# Mutating a helical minibinder against RimM

The starting design is a 70-residue minibinder that lays two helices against its target, the ribosome maturation factor RimM from Acidobacteriota.

Target sequence: MSRPTRFLAVGRVRKPHGVHGELLVEILTDFPQRLAVGVSVGVGQAEPEQFFTVKSVRLHKGAWLLKLSECTRREQADSFREQYLFLPEQEREALPANYYYEHELAGLRCLLLDGREAGTVQRLEAGPAGAWLVVLQGEREVLVPFVSPIVVRVDLEQGCVLLDPPEGLLFGDAL

Starting design: MSRRERRERLLRKFERVQERQEERFMELYEEYEERRGRGEDTSGLIERFAQLQEILIILRDIIRGLRRMR

Predicted starting complex, target first:
Amino acid sequence: MSRPTRFLAVGRVRKPHGVHGELLVEILTDFPQRLAVGVSVGVGQAEPEQFFTVKSVRLHKGAWLLKLSECTRREQADSFREQYLFLPEQEREALPANYYYEHELAGLRCLLLDGREAGTVQRLEAGPAGAWLVVLQGEREVLVPFVSPIVVRVDLEQGCVLLDPPEGLLFGDAL
Amino acid sequence: MSRRERRERLLRKFERVQERQEERFMELYEEYEERRGRGEDTSGLIERFAQLQEILIILRDIIRGLRRMR
């Protein structure tokens, strides 16, 4: 069963800016860099109703000045007043600990994206924000949050777990 | 090692990891602004930003959880 695509409001069109179809857009996201030239952005009230390509975007006094494809005149820009801009929620496949029995995970090789080996899964432990994989590296145990995107996939057929951890998590201090 | 001592070690480790990821966030943001100013493609950097944001949220939740444990 496929997961439905979710959209998050990242901005709200306040008004046209200038005569060449620019929009003054209130920024609603903590990650404004996601709205970039060439990106497809949805426009609508409660959910995206139409999609446009970002032609240009720049910061202007804490807001975006935005040009969308097909919006070249002030009158067209005015039709977007008070509508929201949407981008897809970035989702990764969920890896809840209850999908796997501990015996299925114990002994799996941990691999990094570049193919380096990072240790072997010993067990699961409960943590304050979800489950940890306890990974043995020689004689050291390292705790790896069992969550996407740190754990990219579990491949029981190949006997491995693919990891993409932040720097400092796997190598360096024990625990 | 006591539960409290283990908690403190984990907290310090995740705080150090968080600090490093915050530094990477700032480095990527500077590179993004630089490429954008030159009109260069930034799509690969945007994907990296999104991934880093997810990591920072995860680290924040872990650190908050460790701090609430007594």
């Amino acid at each position: 069963m496929s997961r439905p695509t979710r959209f998050l409001a990242v901005g709200r069109v306040r008004k046209p800016h200038g005569v060449h179809g620019e929009l003054l857009v209130e920024i609603l996201t903590d990650f404004p860099q996601r709205l970039a030239v060439g990106v497809s952005v949805g426009v609508g009230q409660a959910e995206p109703e139409q999609f446009f390509t970002v032609k240009s975007v720049r910061l202007h006094k804490g807001a975006w000045l935005l040009k969308l494809s097909e919006c070249t005149r002030r009158e067209q820009a005015d039709s977007f007043r008070e509508q929201y801009l949407f981008l897809p929620e970035q989702e990764r496949e969920a890896l809840p600990a209850n999908y796997y029995y501990e015996h299925e995970l114990a002994g799996l090789r941990c691999l990094l994206l570049d193919g380096r080996e990072a240790g072997t899964v010993q067990r699961l432990e409960a943590g304050p924000a979800g489950a940890w994989l306890v990974v043995l590296q020689g004689e050291r145990e390292v705790l790896v949050p069992f969550v996407s995107p740190i754990v990219v996939r579990v491949d029981l057929e190949q006997g491995c777990v693919l990891l993409d951890p932040p720097e400092g998590l796997l190598f360096g201090d024990a625990l | 090692m006591s539960r409290r001592e283990r908690r403190e070690r984990l907290l310090r480790k995740f705080e150090r990891v968080q600090e490093r990821q915050e530094e990477r966030f700032m480095e990527l943001y500077e590179e993004y602004e630089e490429r954008r100013g030159r009109g260069e493609d930034t799509s690969g950097l945007i994907e990296r930003f999104a991934q880093l944001q997810e990591i920072l949220i995860i680290l924040r939740d872990i650190i908050r959880g460790l701090r609430r444990m007594r």

All structures and binding changes described here are computed predictions, not experimental observations.

On helix 1, binder L10, F14 and V17 cover a largely nonpolar target surface that includes W132, L143, P145, P166 and L169. Binder R6, R16 and R20 form salt bridges with target E125, D173 and E167, respectively. Helix 2 runs alongside, from binder I55 on target P149 and I150 to binder L66 and M69 on target P128.

Each trial mutates the best design so far and is compared with it. A mutation is carried forward only if it ranks better.

## Trial 1: Q53M

What happens when methionine replaces this glutamine on helix 2?

Result: Predicted binding is essentially unchanged. The binder shifts its position, but neither side chain makes a steady contact with the target, so the added nonpolar character appears to go unused.

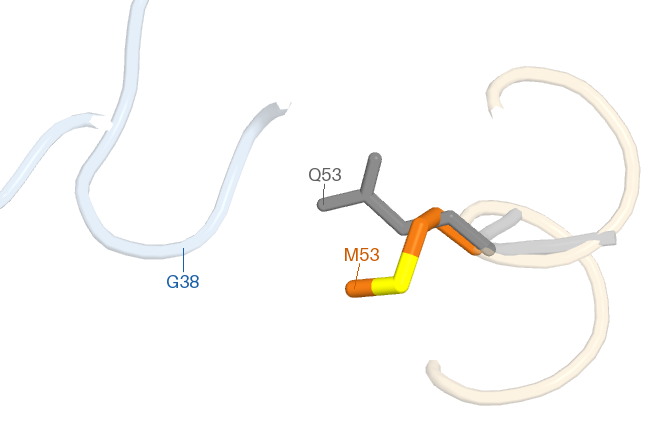
Q53M near target G38, with the old side chain in gray, the new one in orange and the target in blue. Each close-up shows one of several predicted models, with close polar atoms joined by dashes; the discussion ignores those that don't recur across predictions.

## Trial 2: Q53K

How does a positive charge fare at the same position?

Result: The design ranks about the same. Like glutamine, lysine finds no lasting partner on the target, which probably explains why its charge matters little.

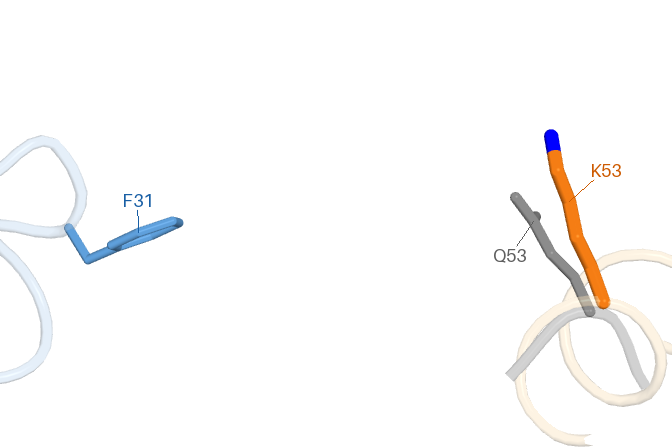
Q53K, shown with target F31.

## Trial 3: Y32F

What is the effect of removing this tyrosine's hydroxyl group on helix 1?

Result: Predicted affinity falls. Neither ring is in steady contact with the target, and although the pose changes, the contacts do not explain the loss.

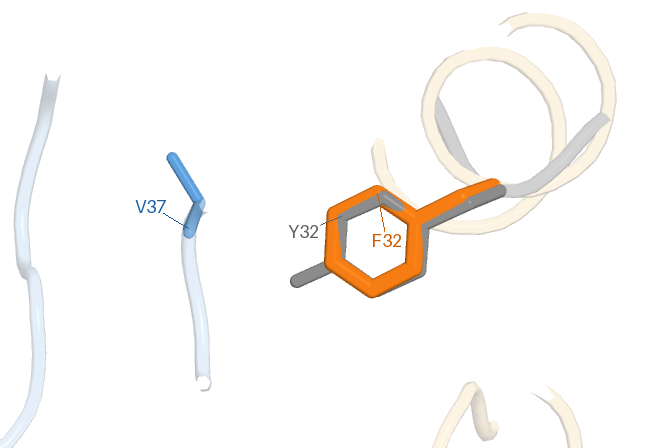
Y32F, shown with target V37.

## Trial 4: L10Q

How does the design respond to glutamine in place of this helix 1 leucine?

Result: It ranks far worse. Binder L10 rests against target L143 and L175, whereas glutamine, in a shifted pose, keeps only L143. A polar amide is probably a poor match for these leucines, whose side chains offer it no hydrogen bonds.

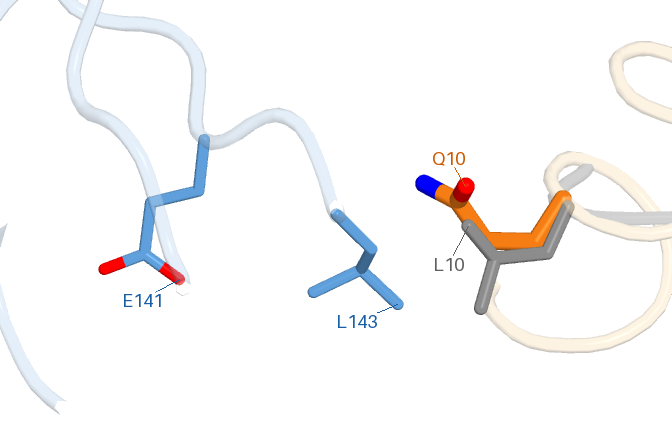
L10Q beside target E141 and L143.

## Trial 5: L66I

Does it matter which of these isomers sits near the end of helix 2?

Result: Predicted binding is reduced with isoleucine. Both residues touch target P128, but the binder moves. Isoleucine branches closer to the backbone and may fit the proline ring less comfortably.

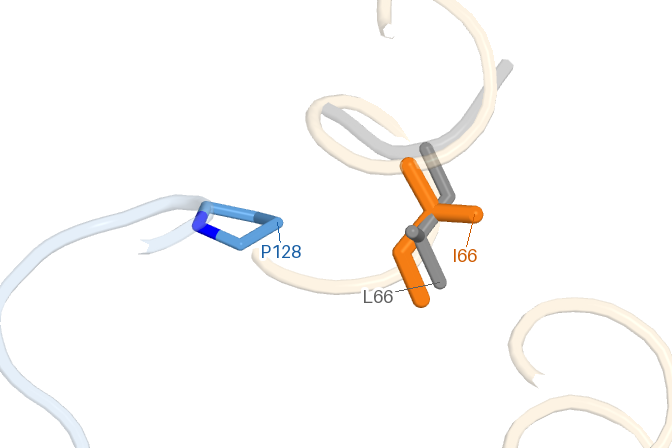
L66I beside target P128.

## Trial 6: Q53L

What does leucine do at binder position 53?

Result: Predicted affinity stays about level. Leucine engages the target no more steadily than glutamine does. Together with the methionine and lysine variants, this suggests a tolerant position in the starting design.

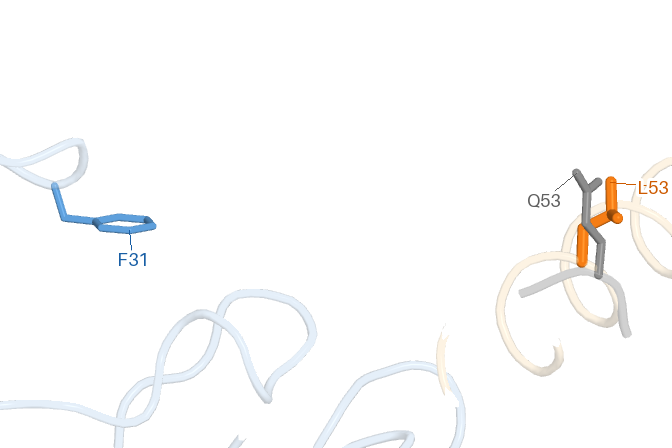
Q53L, shown with target F31.

## Trial 7: L10M

How does flexible, nonpolar methionine compare with leucine at binder position 10?

Result: The variant ranks worse. Methionine retains target L143 and L175 and also reaches W132. However, the pose shifts, binder R20 loses its salt bridge to target E167, and binder R6 comes near the like-charged target R123. These distant costs may outweigh the local gain.

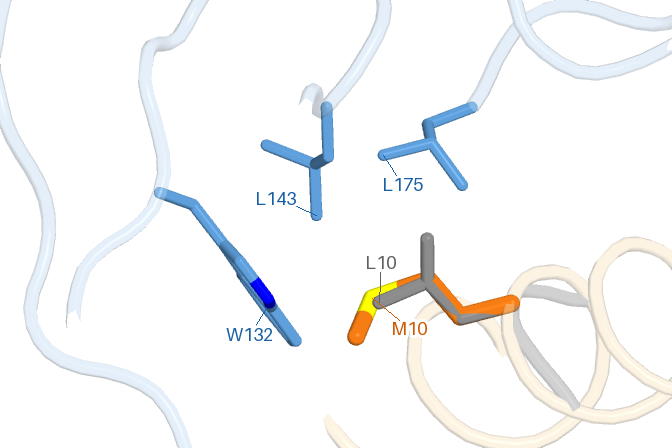
L10M with target W132, L143 and L175.

## Trial 8: D61Y

What follows when an aspartate on helix 2 becomes a large aromatic residue?

Result: Predicted affinity falls. Binder D61 only grazes target A129, while tyrosine lies against target Q33. Binder F25, I46 and A50 also pick up target S40, F7 and P88, respectively. These new partners suggest that the binder has settled into a different, less favorable placement.

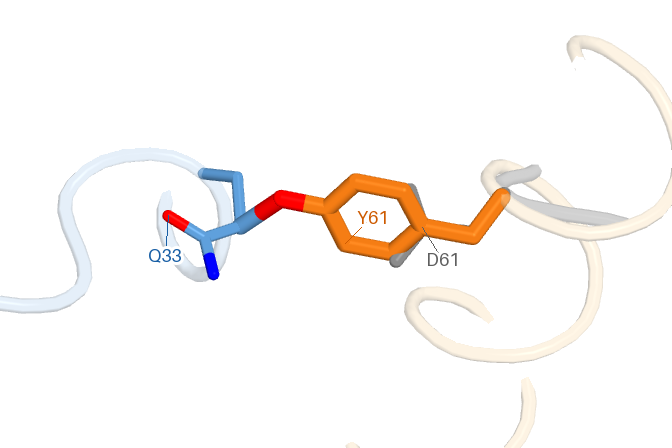
D61Y beside target Q33.

## Trial 9: L66A

How does alanine fare at binder position 66?

Result: Predicted binding is greatly reduced. Leucine sits against target P128, which alanine scarcely reaches. As the binder moves, its L10 leaves target L143 for P128 and W132. Taken with L66I, this suggests that both the reach and the shape of leucine help hold the binder in register.

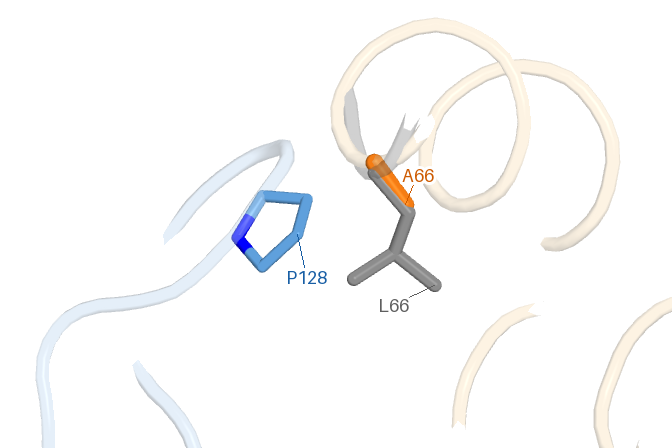
L66A, shown with target P128.

## Trial 10: A50F

What comes of adding a phenyl ring to this alanine on helix 2?

Result: The ranking hardly moves. Alanine has no steady target partner, while phenylalanine meets target Q33 and R34 in an altered pose. Contact with these polar, flexible side chains apparently brings no net benefit.

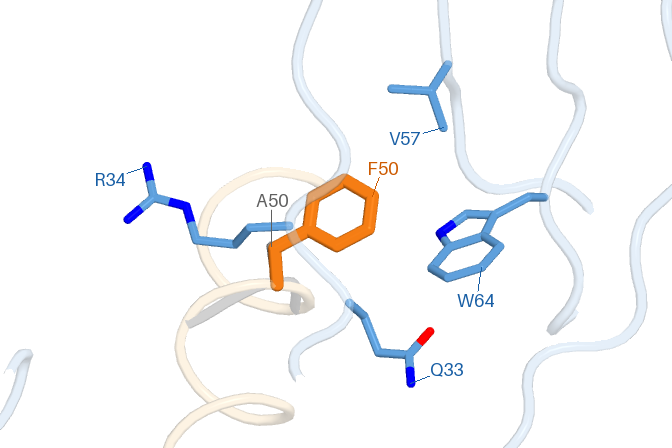
A50F with target Q33, R34, V57 and W64.

## Trial 11: F14L

What happens when this helix 1 phenylalanine becomes leucine?

Result: Predicted affinity falls sharply. Binder F14 nestles among target W132, P145 and L169, but the leucine variant cannot be placed reliably, so its contacts are unknown. A broad aromatic face probably suits the tryptophan and proline rings in a way the smaller leucine cannot.

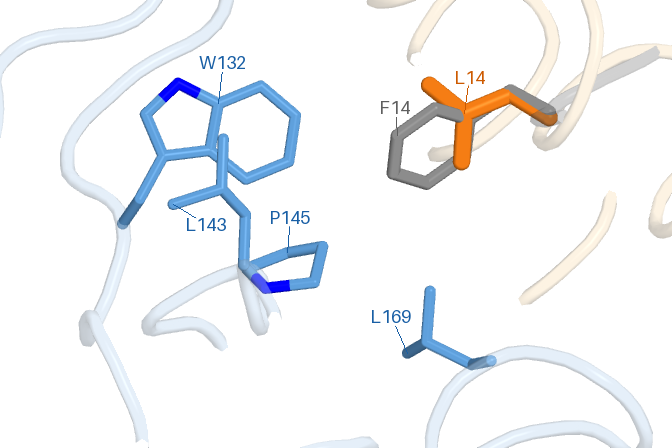
F14L with target W132, L143, P145 and L169.

## Trial 12: I58K

How does lysine compare with isoleucine at this helix 2 position?

Result: The design ranks far worse. Binder I58 leans on target V147, and with lysine no dependable binding arrangement emerges. A likely reason is the cost of taking a charged group out of water and putting it against a nonpolar surface.

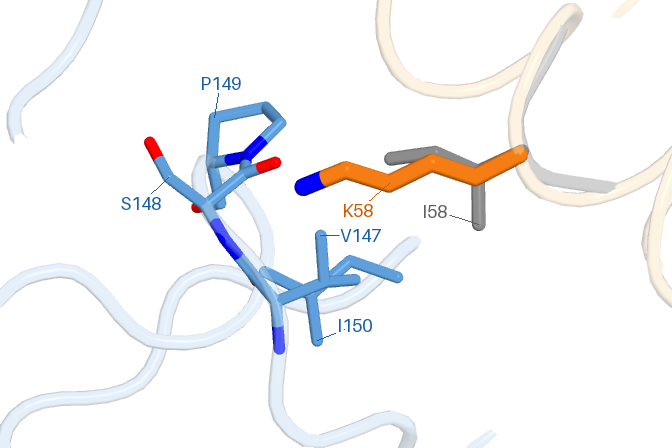
I58K with target V147, S148, P149 and I150.

## Trial 13: R6M

What is the effect of an uncharged side chain here, near the start of helix 1?

Result: Predicted binding is reduced. The salt bridge from binder R6 to target E125 disappears, the pose changes, and methionine makes no steady contact in its place. Length alone seems unable to substitute for the positive charge.

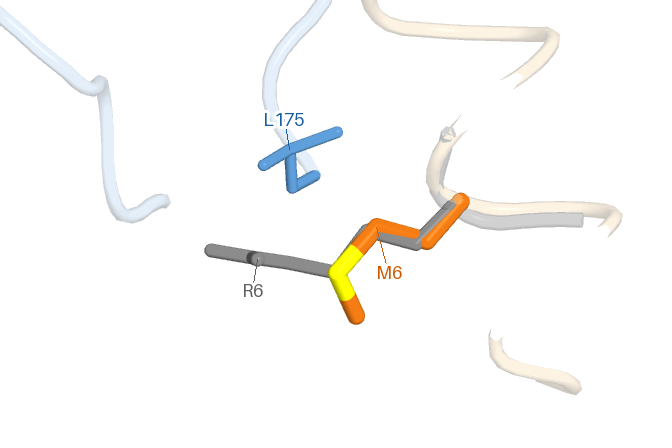
R6M, shown with target L175.

## Trial 14: R6E

What if the charge at binder position 6 is reversed?

Result: Predicted affinity falls steeply. Glutamate forfeits the bridge to target E125 and finds no other stable partner. In the shifted pose, binder L10 also loses target L175, and binder R16 loses its salt bridge to target D173. Repulsion from E125 may explain why reversing the charge costs more than removing it.

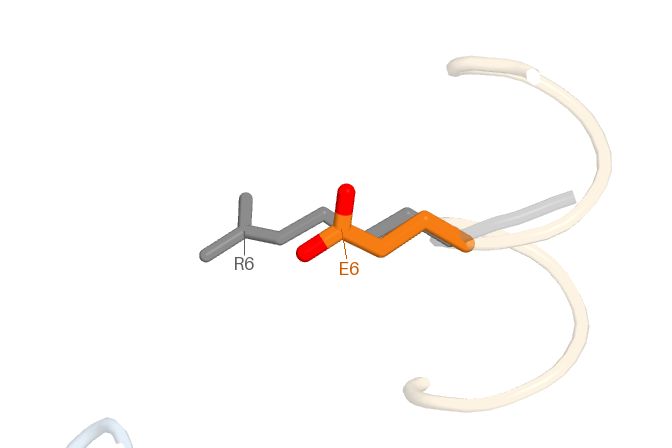
A close-up of R6E on the binder.

## Trial 15: I62L

How does the design respond when this helix 2 isoleucine becomes leucine?

Result: It ranks far worse. Binder I62 touches target W132 and P145, sharing them with binder F14, while the leucine variant's placement is too uncertain to read contacts from. Since the isomers match in size and are both nonpolar, the site probably depends on side-chain shape.

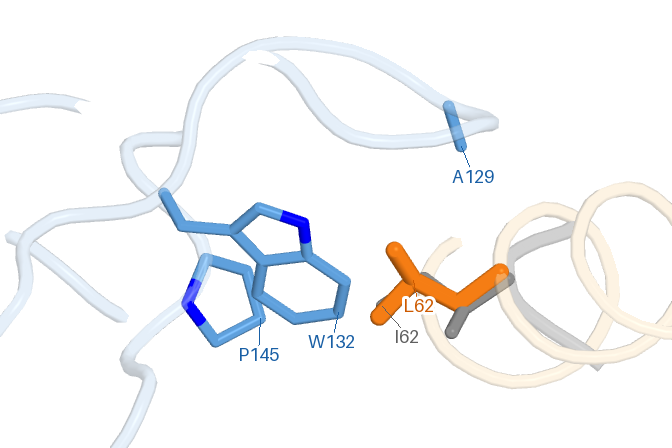
I62L with target A129, W132 and P145.

## Trial 16: Q51H

What does histidine do in place of this glutamine on helix 2?

Result: Predicted binding is improved, and Q51H is carried forward into the best design so far. Glutamine has no steady target contact, whereas histidine settles against target P149, plausibly because its flat ring suits the proline. The pose adjusts so that binder I58 also reaches target I150, while binder R20 stops packing against target E167.

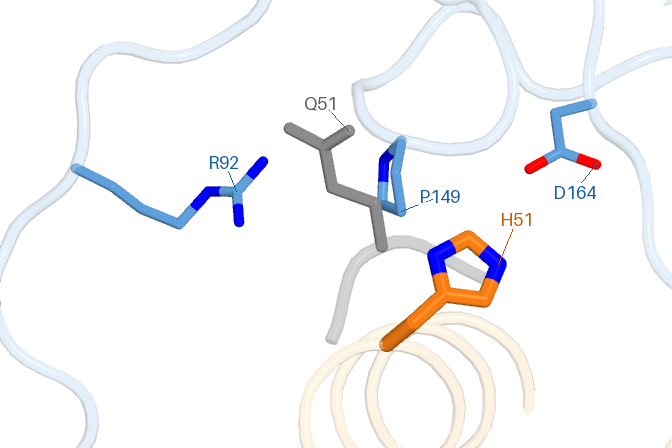
Q51H with target R92, P149 and D164.

## Trial 17: H51N

How does asparagine compare with the new histidine?

Result: It ranks worse, so H51 stays. Histidine lies against target P149, but asparagine only brushes it in a shifted pose. Both amides tried here trail histidine, which supports the idea that the ring matters more than polarity alone.

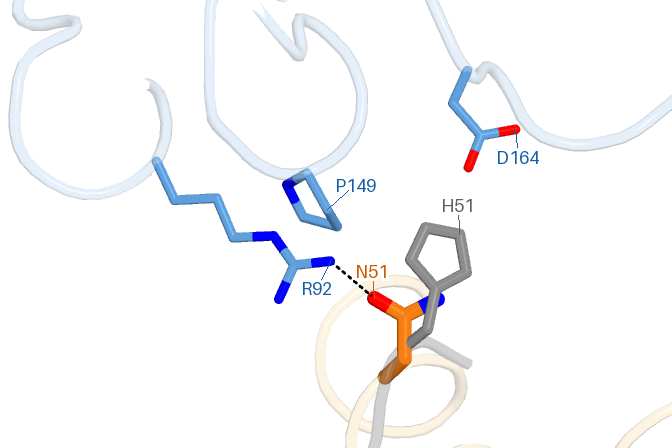
H51N with target R92, P149 and D164.

## Trial 18: V17I

With H51 in place, what follows from adding one carbon to this helix 1 valine?

Result: Predicted affinity rises, and V17I is kept. Isoleucine preserves valine's contacts with target P166 and G168 and extends to L169, probably filling spare room. The binder also repositions, bringing its F25 and Q53 onto target F31 and its F49 onto target Q33. The gain may come from the local fit, these distant contacts or both.

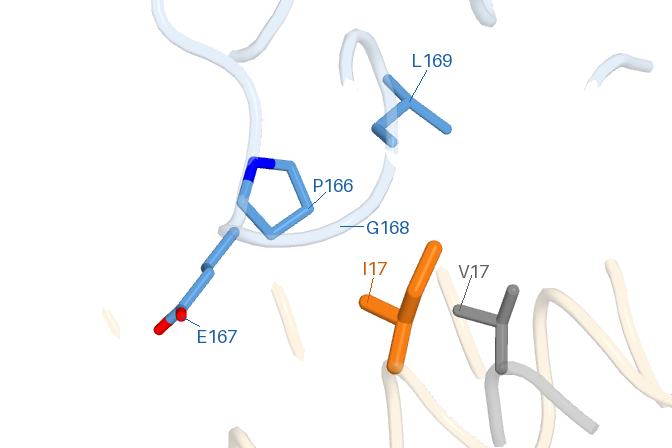
V17I with target P166, E167, G168 and L169.

## The resulting design: Q51H+V17I

The best design overall is Q51H+V17I, which ranks far better than the start and has a confidently predicted interface.

Final sequence: MSRRERRERLLRKFERIQERQEERFMELYEEYEERRGRGEDTSGLIERFAHLQEILIILRDIIRGLRRMR

Its modelled footprint extends to a further patch, where binder F25, Y29, F49 and Q53 meet the target stretch from F31 to R34. Binder Q53, uninvolved when it is mutated in the starting design, now hydrogen-bonds to target Q33, so its earlier tolerance may no longer apply. Binder D61 also forms a salt bridge with target R92.

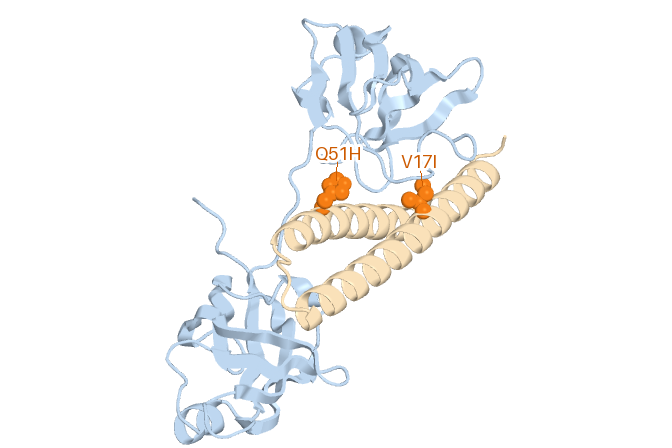
The whole final complex, with the target in pale blue, the binder in pale orange and the side chains of binder I17 and H51 as orange spheres.

## What this target wants from a binder

The predictions favor a closely fitted nonpolar core. At its center are an aromatic ring at binder position 14 and isoleucine at 62, both against target W132 and P145. Around them, the binder does best with leucine at 10 for target L143 and L175, nonpolar isoleucine at 58 for target V147 and I150, and leucine at 66 for target P128.

They also favor isoleucine at binder position 17, reaching target L169, and histidine at 51, resting on target P149. At the edge, binder position 6 is best given a positive charge to pair with target E125.

The changes to avoid, by these predictions, are polar or charged residues in the core, smaller side chains at binder positions 14, 51 and 66, and above all at position 6, an acid. Binder Y32 and D61 also outrank the replacements tried. Swaps between leucine and isoleucine should not be assumed harmless, and an added contact is worth judging by what happens across the whole interface.